Q: The target is a lysozyme inhibitor LprI-like N-terminal domain-containing protein from Burkholderiaceae.

Target sequence: MKNITIAALLFAVSTAAFSDGPAFNCAKASSKVEKMICADSTLSSADSVNADMYKEALQTTDNQNRVKQEQRQWLKMRNACQTADCISKAYDTRYNQFQHERLVNSGAVNLDGSTGH

Starting nanobody binder: EVQLVESGGGVVQPGGSLRLSCAASGFTIDIDPMYWYRQAAGIERELIARILSESSIKYVDSVKGRFTISRDNSENTMYLQMNSLRAEDTGLYYCAKFSFSYGPGSNGQIWGQGTLVTVSS

The two are predicted to dock like this:
């Protein structure tokens, strides 16, 4: 425990405090997938972006239950990944889904040419 | 095809201000998550700000309250307004578009060439 105590005090000082880290607590990461996300700055950033896009989708949708169900189903697929590449593709897939919804909401892709919002 | 070009760097005194620009081509900046990074000599590139939307912006604590990220969709350009500059803000500043691709080839964000900011008295 002596070495862990010293490392705990030093890690709070030596690590960059800025977190484009994942929206979940990496100290409590229990699954292999969560540990892989925490160990990879690109995946950590992807999770942070996913969480913020999800929050935005909940604030702009007229059907929050659909958005929540979609996120739960997506999370189940992400958590079934065995590799960092699988996790990255899962984030890319969800990112593109959120971006499509944001484009529709902003009016950039309205079928009738009208602006959204 | 996708390109990012930073500009607006220069030499300023402590307490001064600069506005950096990130001109984008090959994609629509208005909806893509965009980032500002900086790199001081001998240090890894540091994420300092991210914009998802006007209501979803993050800053590292060391720049919060001094730096403001924004974008002008009509010019397809992102900005970083830097106020109350300090010597520790000296470095090469990059904008980036996030990329999620993993595979046998390169994964990574799409980066500009950087613009140099020097804060010295």
């Amino acid at each position: 425990m002596k070495n862990i105590t010293i490392a705990a005090l030093l890690f709070a000082v030596s690590t960059a405090a800025f977190s484009d880290g994942p929206a979940f607590n990496c100290a409590k990461a229990s699954s292999k997938v969560e540990k892989m996300i925490c160990a990879d700055s690109t995946l950590s950033s992807a999770d942070s972006v996913n969480a913020d896009m999800y929050k935005e989708a909940l604030q702009t949708t007229d059907n929050q239950n659909r958005v929540k169900q979609e996120q739960r189903q997506w999370l189940k697929m992400r958590n079934a990944c065995q590799t960092a590449d699988c996790i990255s593709k899962a984030y890319d897939t969800r990112y593109n889904q959120f971006q499509h919804e944001r484009l529709v909401n902003s009016g950039a892709v309205n079928l009738d040419g009208s602006t959204g919002h | 095809e996708v390109q990012l070009v930073e500009s607006g760097g220069g030499v300023v005194q402590p307490g001064g201000s600069l506005r950096l620009s990130c001109a984008a081509s090959g994609f629509t900046i208005d909806i893509d998550p965009m980032y500002w990074y900086r790199q001081a000599a001998g240090i890894e590139r540091e994420l300092i700000a991210r914009i998802l939307s006007e209501s979803s912006i993050k800053y590292v604590d060391s720049v919060k309250g001094r730096f403001t990220i924004s974008r002008d969709n009509s010019e397809n350009t992102m900005y970083l307004q830097m106020n109350s500059l300090r010597a520790e803000d000296t470095g090469l500043y990059y904008c980036a578009k996030f990329s999620f691709s993993y595979g046998p080839g390169s994964n990574g964000q799409i980066w500009g060439q950087g613009t140099l900011v020097t804060v010295s008295s």

A: All structures and binding outcomes discussed here are computed, not measured.

Q: What does the binder edit S56->L do?

A: S56, in CDR2, only grazes target D52. The mutant fares about the same in silico, so the starting design remains the baseline. Leucine reaches target D52, M53 and E56, but contacts lost by binder I31 and L52 may offset that.

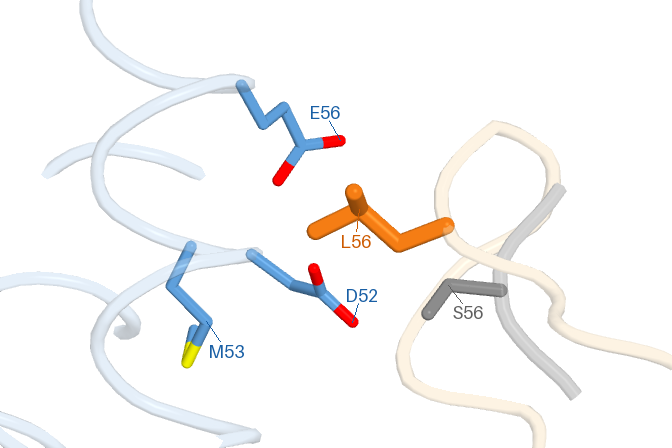
S56->L beside target D52, M53 and E56, with the old side chain gray, the new one orange and target residues blue. The close-ups each come from a single predicted structure, whose polar contacts are dashed; the description keeps to bonds found in a majority of the models.

Q: And S53->Q, in the same loop?

A: S53 lightly brushes target E56 and R102. The calculation strongly disfavors this edit, and it is dropped. No reliable pose emerges, so there are no new contacts to explain why.

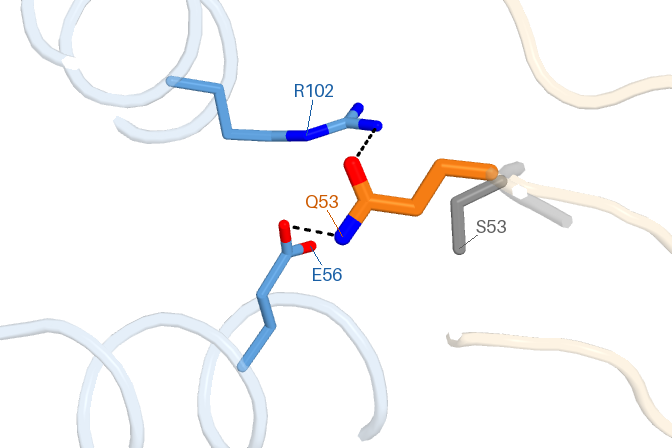
S53->Q with target E56 and R102.

Q: What about Q109->K, in CDR3?

A: Q109 has no lasting contact with the target. The mutant is predicted to bind far more tightly and becomes the baseline. Lysine forms a salt bridge with target D20 and a hydrogen bond to target S45. Pairing its positive charge with the aspartate probably drives the gain.

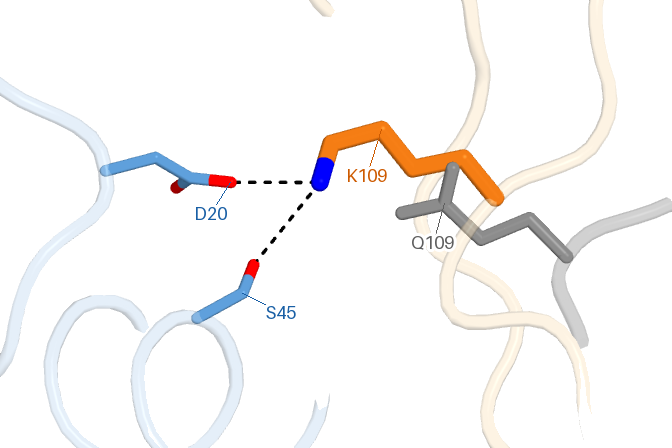
Q109->K with target D20 and S45.

Q: What happens with K109->V?

A: K109 holds those links to target D20 and S45. This mutant underperforms badly in silico, so lysine stays. Valine, short and uncharged, finds no steady partner and the pose shifts, suggesting that lysine helps anchor the binder.

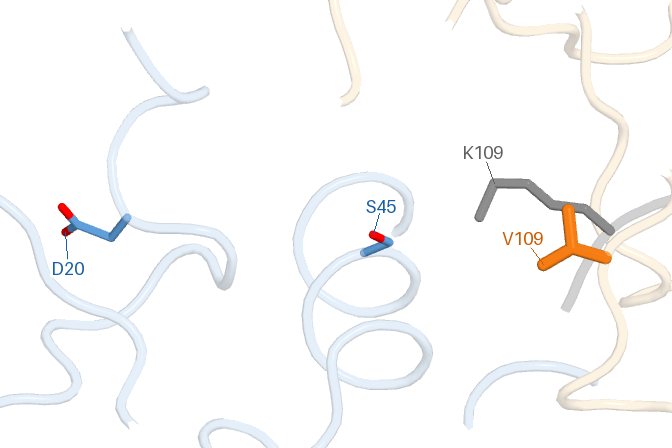
K109->V with target D20 and S45.

Q: How does R50->I fare?

A: R50, in CDR2, forms salt bridges with target D20 and D52, hydrogen-bonds to target S48 and rests against target F18. Predicted binding is much weaker, and arginine is retained. Isoleucine keeps only the contact with target F18, likely leaving an acidic, polar patch without a suitable partner.

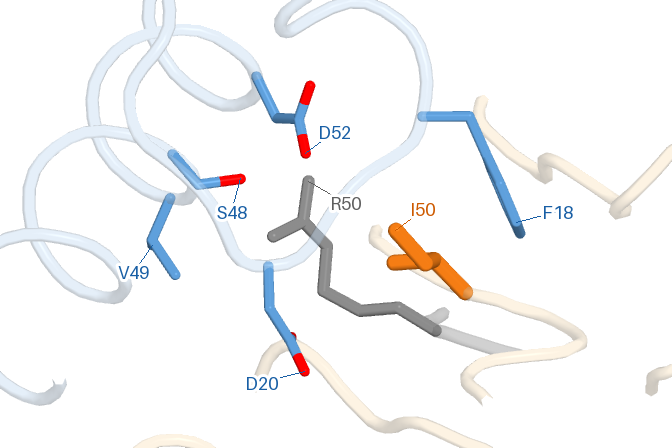
R50->I with target F18, D20, S48, V49 and D52.

Q: And F98->T?

A: F98, in CDR3, lies against target A46, V49 and Y95. The edit is disfavored by the calculation and set aside. Threonine just skims target V49 and seems too small to cover this largely nonpolar helical surface.

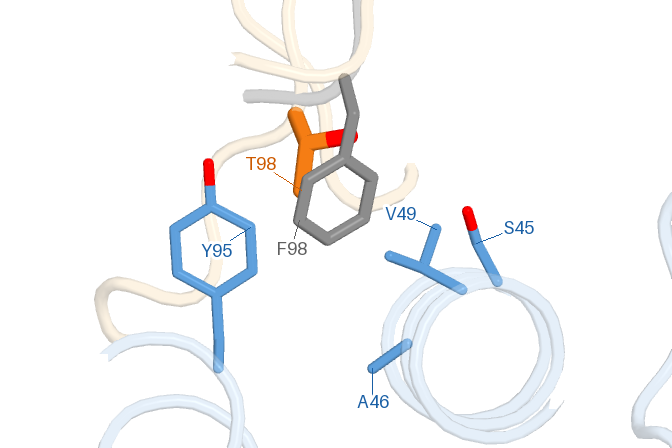
F98->T with target S45, A46, V49 and Y95.

Q: What does T28->I do in CDR1?

A: T28 makes no stable target contact. The prediction hardly moves, and the baseline stands. Isoleucine does not engage the target either, which probably explains the indifference.

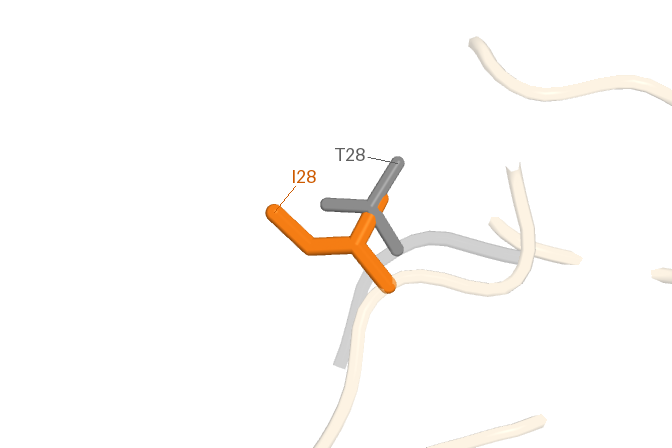
T28->I, with no target residue near enough to draw.

Q: How about F100->L?

A: F100, in CDR3, touches target T42, A46, Y91 and D92. The mutant outperforms the baseline in silico and replaces it. Leucine stays against target Y91 and D92, while binder L52 and S53 lose some contacts. A smaller hydrophobic group may fit more comfortably, but the contacts do not explain the gain.

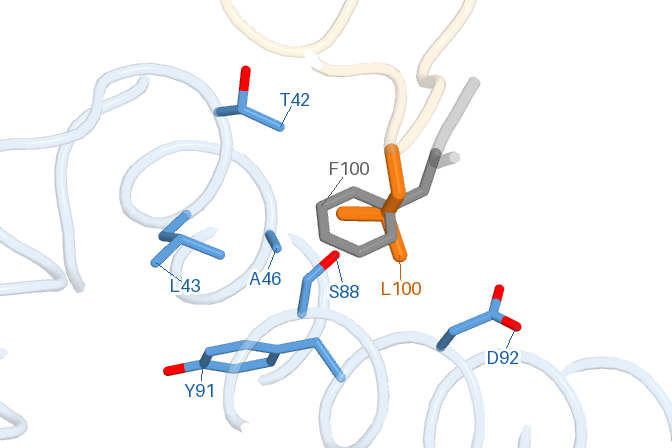
F100->L with target T42, A46, Y91 and D92.

Q: What follows from K109->N?

A: In this baseline, K109 pairs with target D20. The mutant is predicted to bind more weakly and is not kept. Neutral asparagine makes no persistent contact, so polarity alone apparently cannot replace lysine's charge and reach.

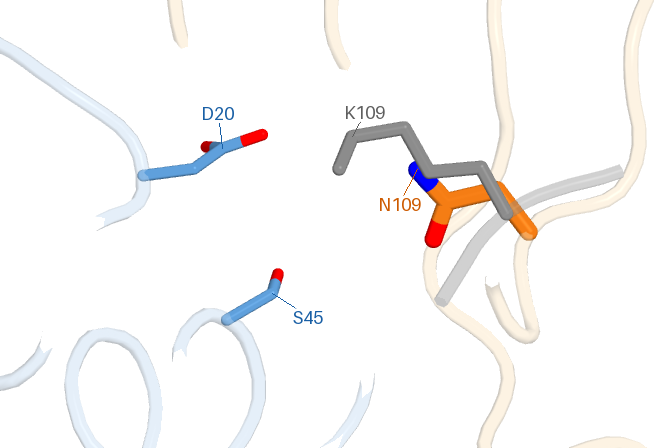
K109->N with target D20 and S45.

Q: And N107->S + G108->R together?

A: In CDR3, N107 hydrogen-bonds to target S41, and the G108 backbone to target T42. The calculation disfavors the pair, so neither carries forward. Serine only brushes target T42. Arginine lies against target T42 and A46, hydrogen-bonds to target S88 and forms a salt bridge with target D92. Losing the original bonds or glycine's flexibility may outweigh these additions, but neither edit can be blamed individually.

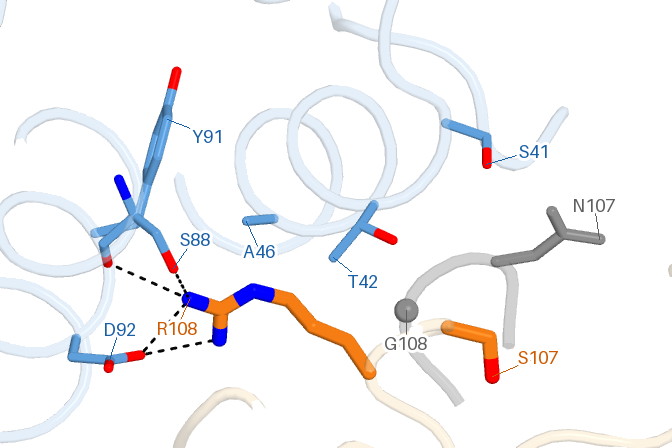
N107->S + G108->R with target S41, T42, A46, S88 and D92.

Q: What about D32->E + P33->Y?

A: In CDR1, D32 grazes target Y95 and Q99, while P33 sits against target M53 and Y95. The pair is favored by the calculation and joins the baseline. Glutamate hydrogen-bonds to target Y95, and tyrosine meets target V49 and D52, hydrogen-bonding to the latter. Binder L52 and S53 also regain contacts. Longer side chains plausibly reach the target helices better, though the credit cannot be divided between the edits.

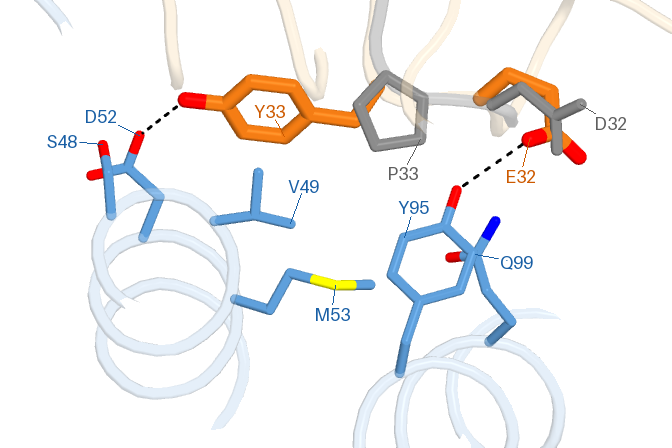
D32->E + P33->Y with target V49, D52, M53, Y95 and Q99.

Q: How does F98->Y compare?

A: F98 still covers target A46, V49 and Y95. Predicted binding is essentially unchanged, so phenylalanine stays. Tyrosine touches the same residues. Taken with the threonine mutant, this suggests that the large ring matters and an added hydroxyl contributes little.

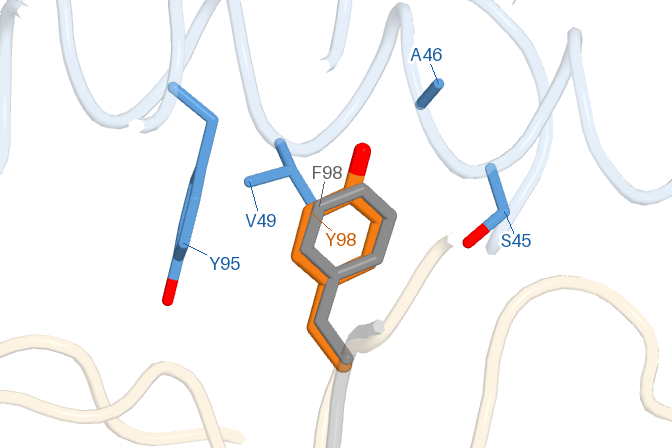
F98->Y with target S45, A46, V49 and Y95.

Q: And K109->A?

A: K109 has its salt bridge to target D20 and hydrogen bond to target S45. The mutant is predicted to bind far more weakly and is discarded. Alanine keeps neither link and the binder adopts a different pose, again pointing to lysine as an anchor.

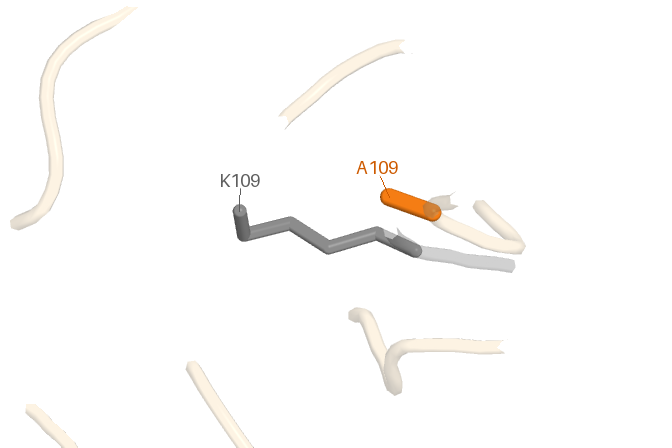
K109->A, with the old binder overlaid on the new pose and no target residue near enough to draw.

Q: What does S53->R do?

A: S53 now hydrogen-bonds to target E56. The mutant underperforms in silico, leaving serine in place. Arginine does lie against target E56 and form a salt bridge with it, so the contacts do not account for the loss. Since glutamine is also disfavored, this position may have little room for a long side chain.

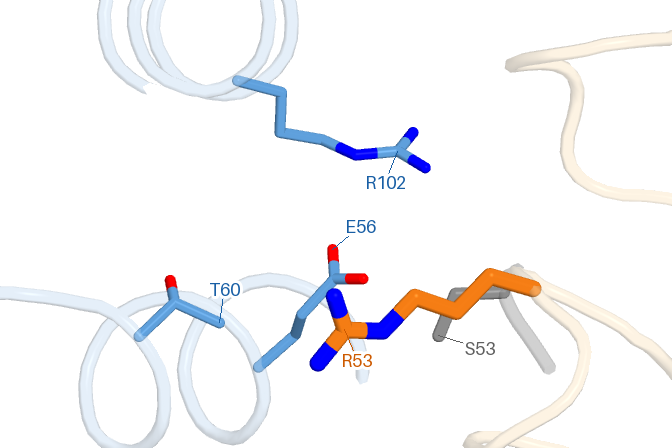
S53->R with target E56, T60 and R102.

Q: How about P104->G?

A: P104, in CDR3, has no consistent partner on the target. The computed result is about level, and the baseline holds. Glycine has no partner either, so this position probably contributes little directly.

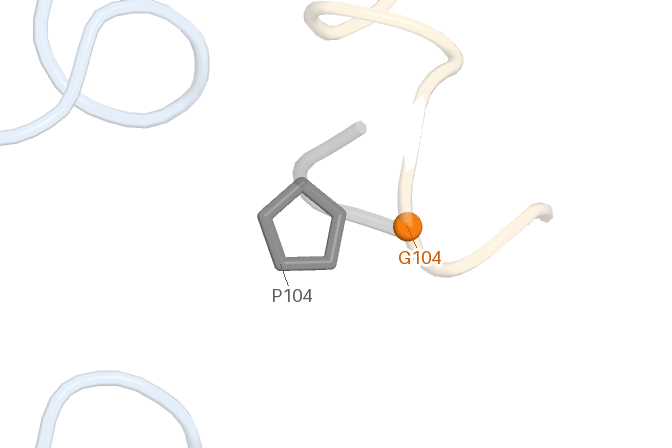
P104->G, with the old binder overlaid on the new pose and no target residue within drawing range.

Q: And S55->K?

A: S55, in CDR2, makes glancing contact with target E56. The calculation shows no real preference, so serine remains. Lysine settles on no target residue, suggesting that a nearby opposite charge is not enough without suitable geometry.

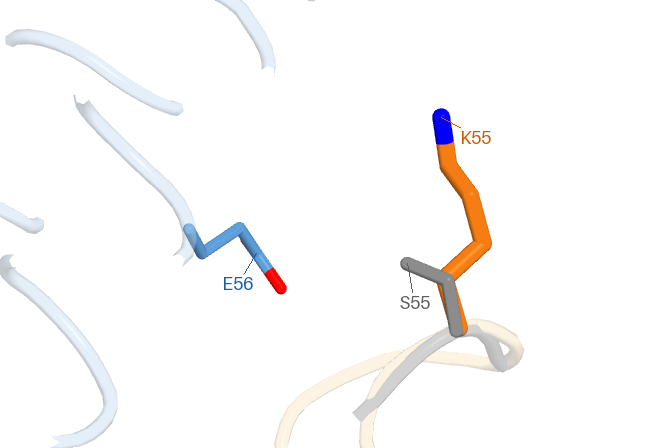
S55->K with target E56.

Q: What happens with Y35->W + R50->H?

A: Y35, in CDR1, skims target D20 and V49. R50 hydrogen-bonds to target S48 and the backbone of target S19, and forms a salt bridge with target D52. The pair roughly matches the baseline in silico and is not adopted. Tryptophan rests against target V49, while histidine touches target F18 and hydrogen-bonds to target D52. Histidine may preserve a polar link that isoleucine cannot, or tryptophan may compensate for a loss; the paired edits leave this open.

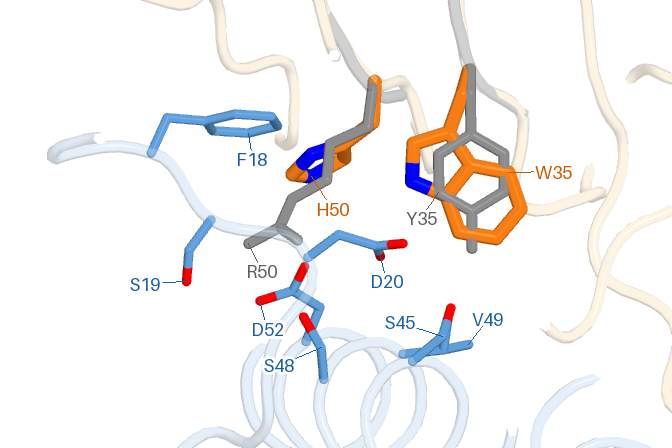
Y35->W + R50->H with target F18, S19, D20, S48, V49 and D52.

Q: Which design comes out best overall?

A: The one carrying D32->E + P33->Y + F100->L + Q109->K, which is predicted to bind far more tightly than the start.

Its sequence: EVQLVESGGGVVQPGGSLRLSCAASGFTIDIEYMYWYRQAAGIERELIARILSESSIKYVDSVKGRFTISRDNSENTMYLQMNSLRAEDTGLYYCAKFSLSYGPGSNGKIWGQGTLVTVSS

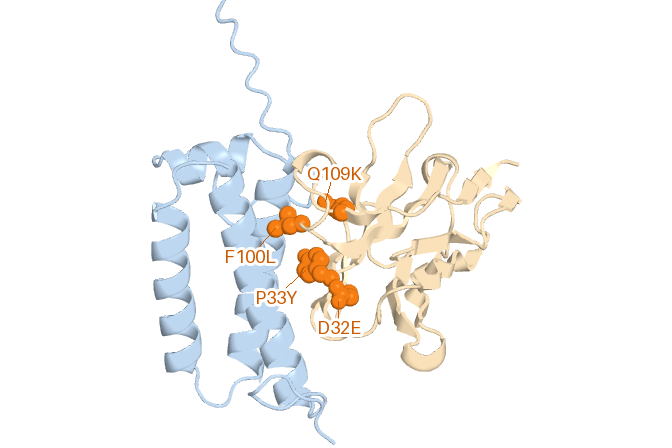
The whole final complex, with the target pale blue, the binder pale orange and side chains that differ from the start as orange spheres.

Q: What does this target want from a binder?

A: The predictions most clearly favor a long, positive side chain at binder position 109, where lysine reaches target D20 in a loop and S45 on a helix. They also favor a hydrogen-bond donor such as arginine at binder position 50, facing target D52.

Along the target helices, they prefer an aromatic ring at binder position 98, over target A46, V49 and Y95, and leucine rather than phenylalanine at binder position 100. Binder E32 and Y33 are favored as a pair, hydrogen-bonding to target Y95 and D52 respectively.

On the binder, the calculations argue against neutral side chains at 109, isoleucine at 50, threonine at 98, long side chains at 53 and the combination N107->S + G108->R. Added contacts, even salt bridges, do not by themselves mean tighter predicted binding.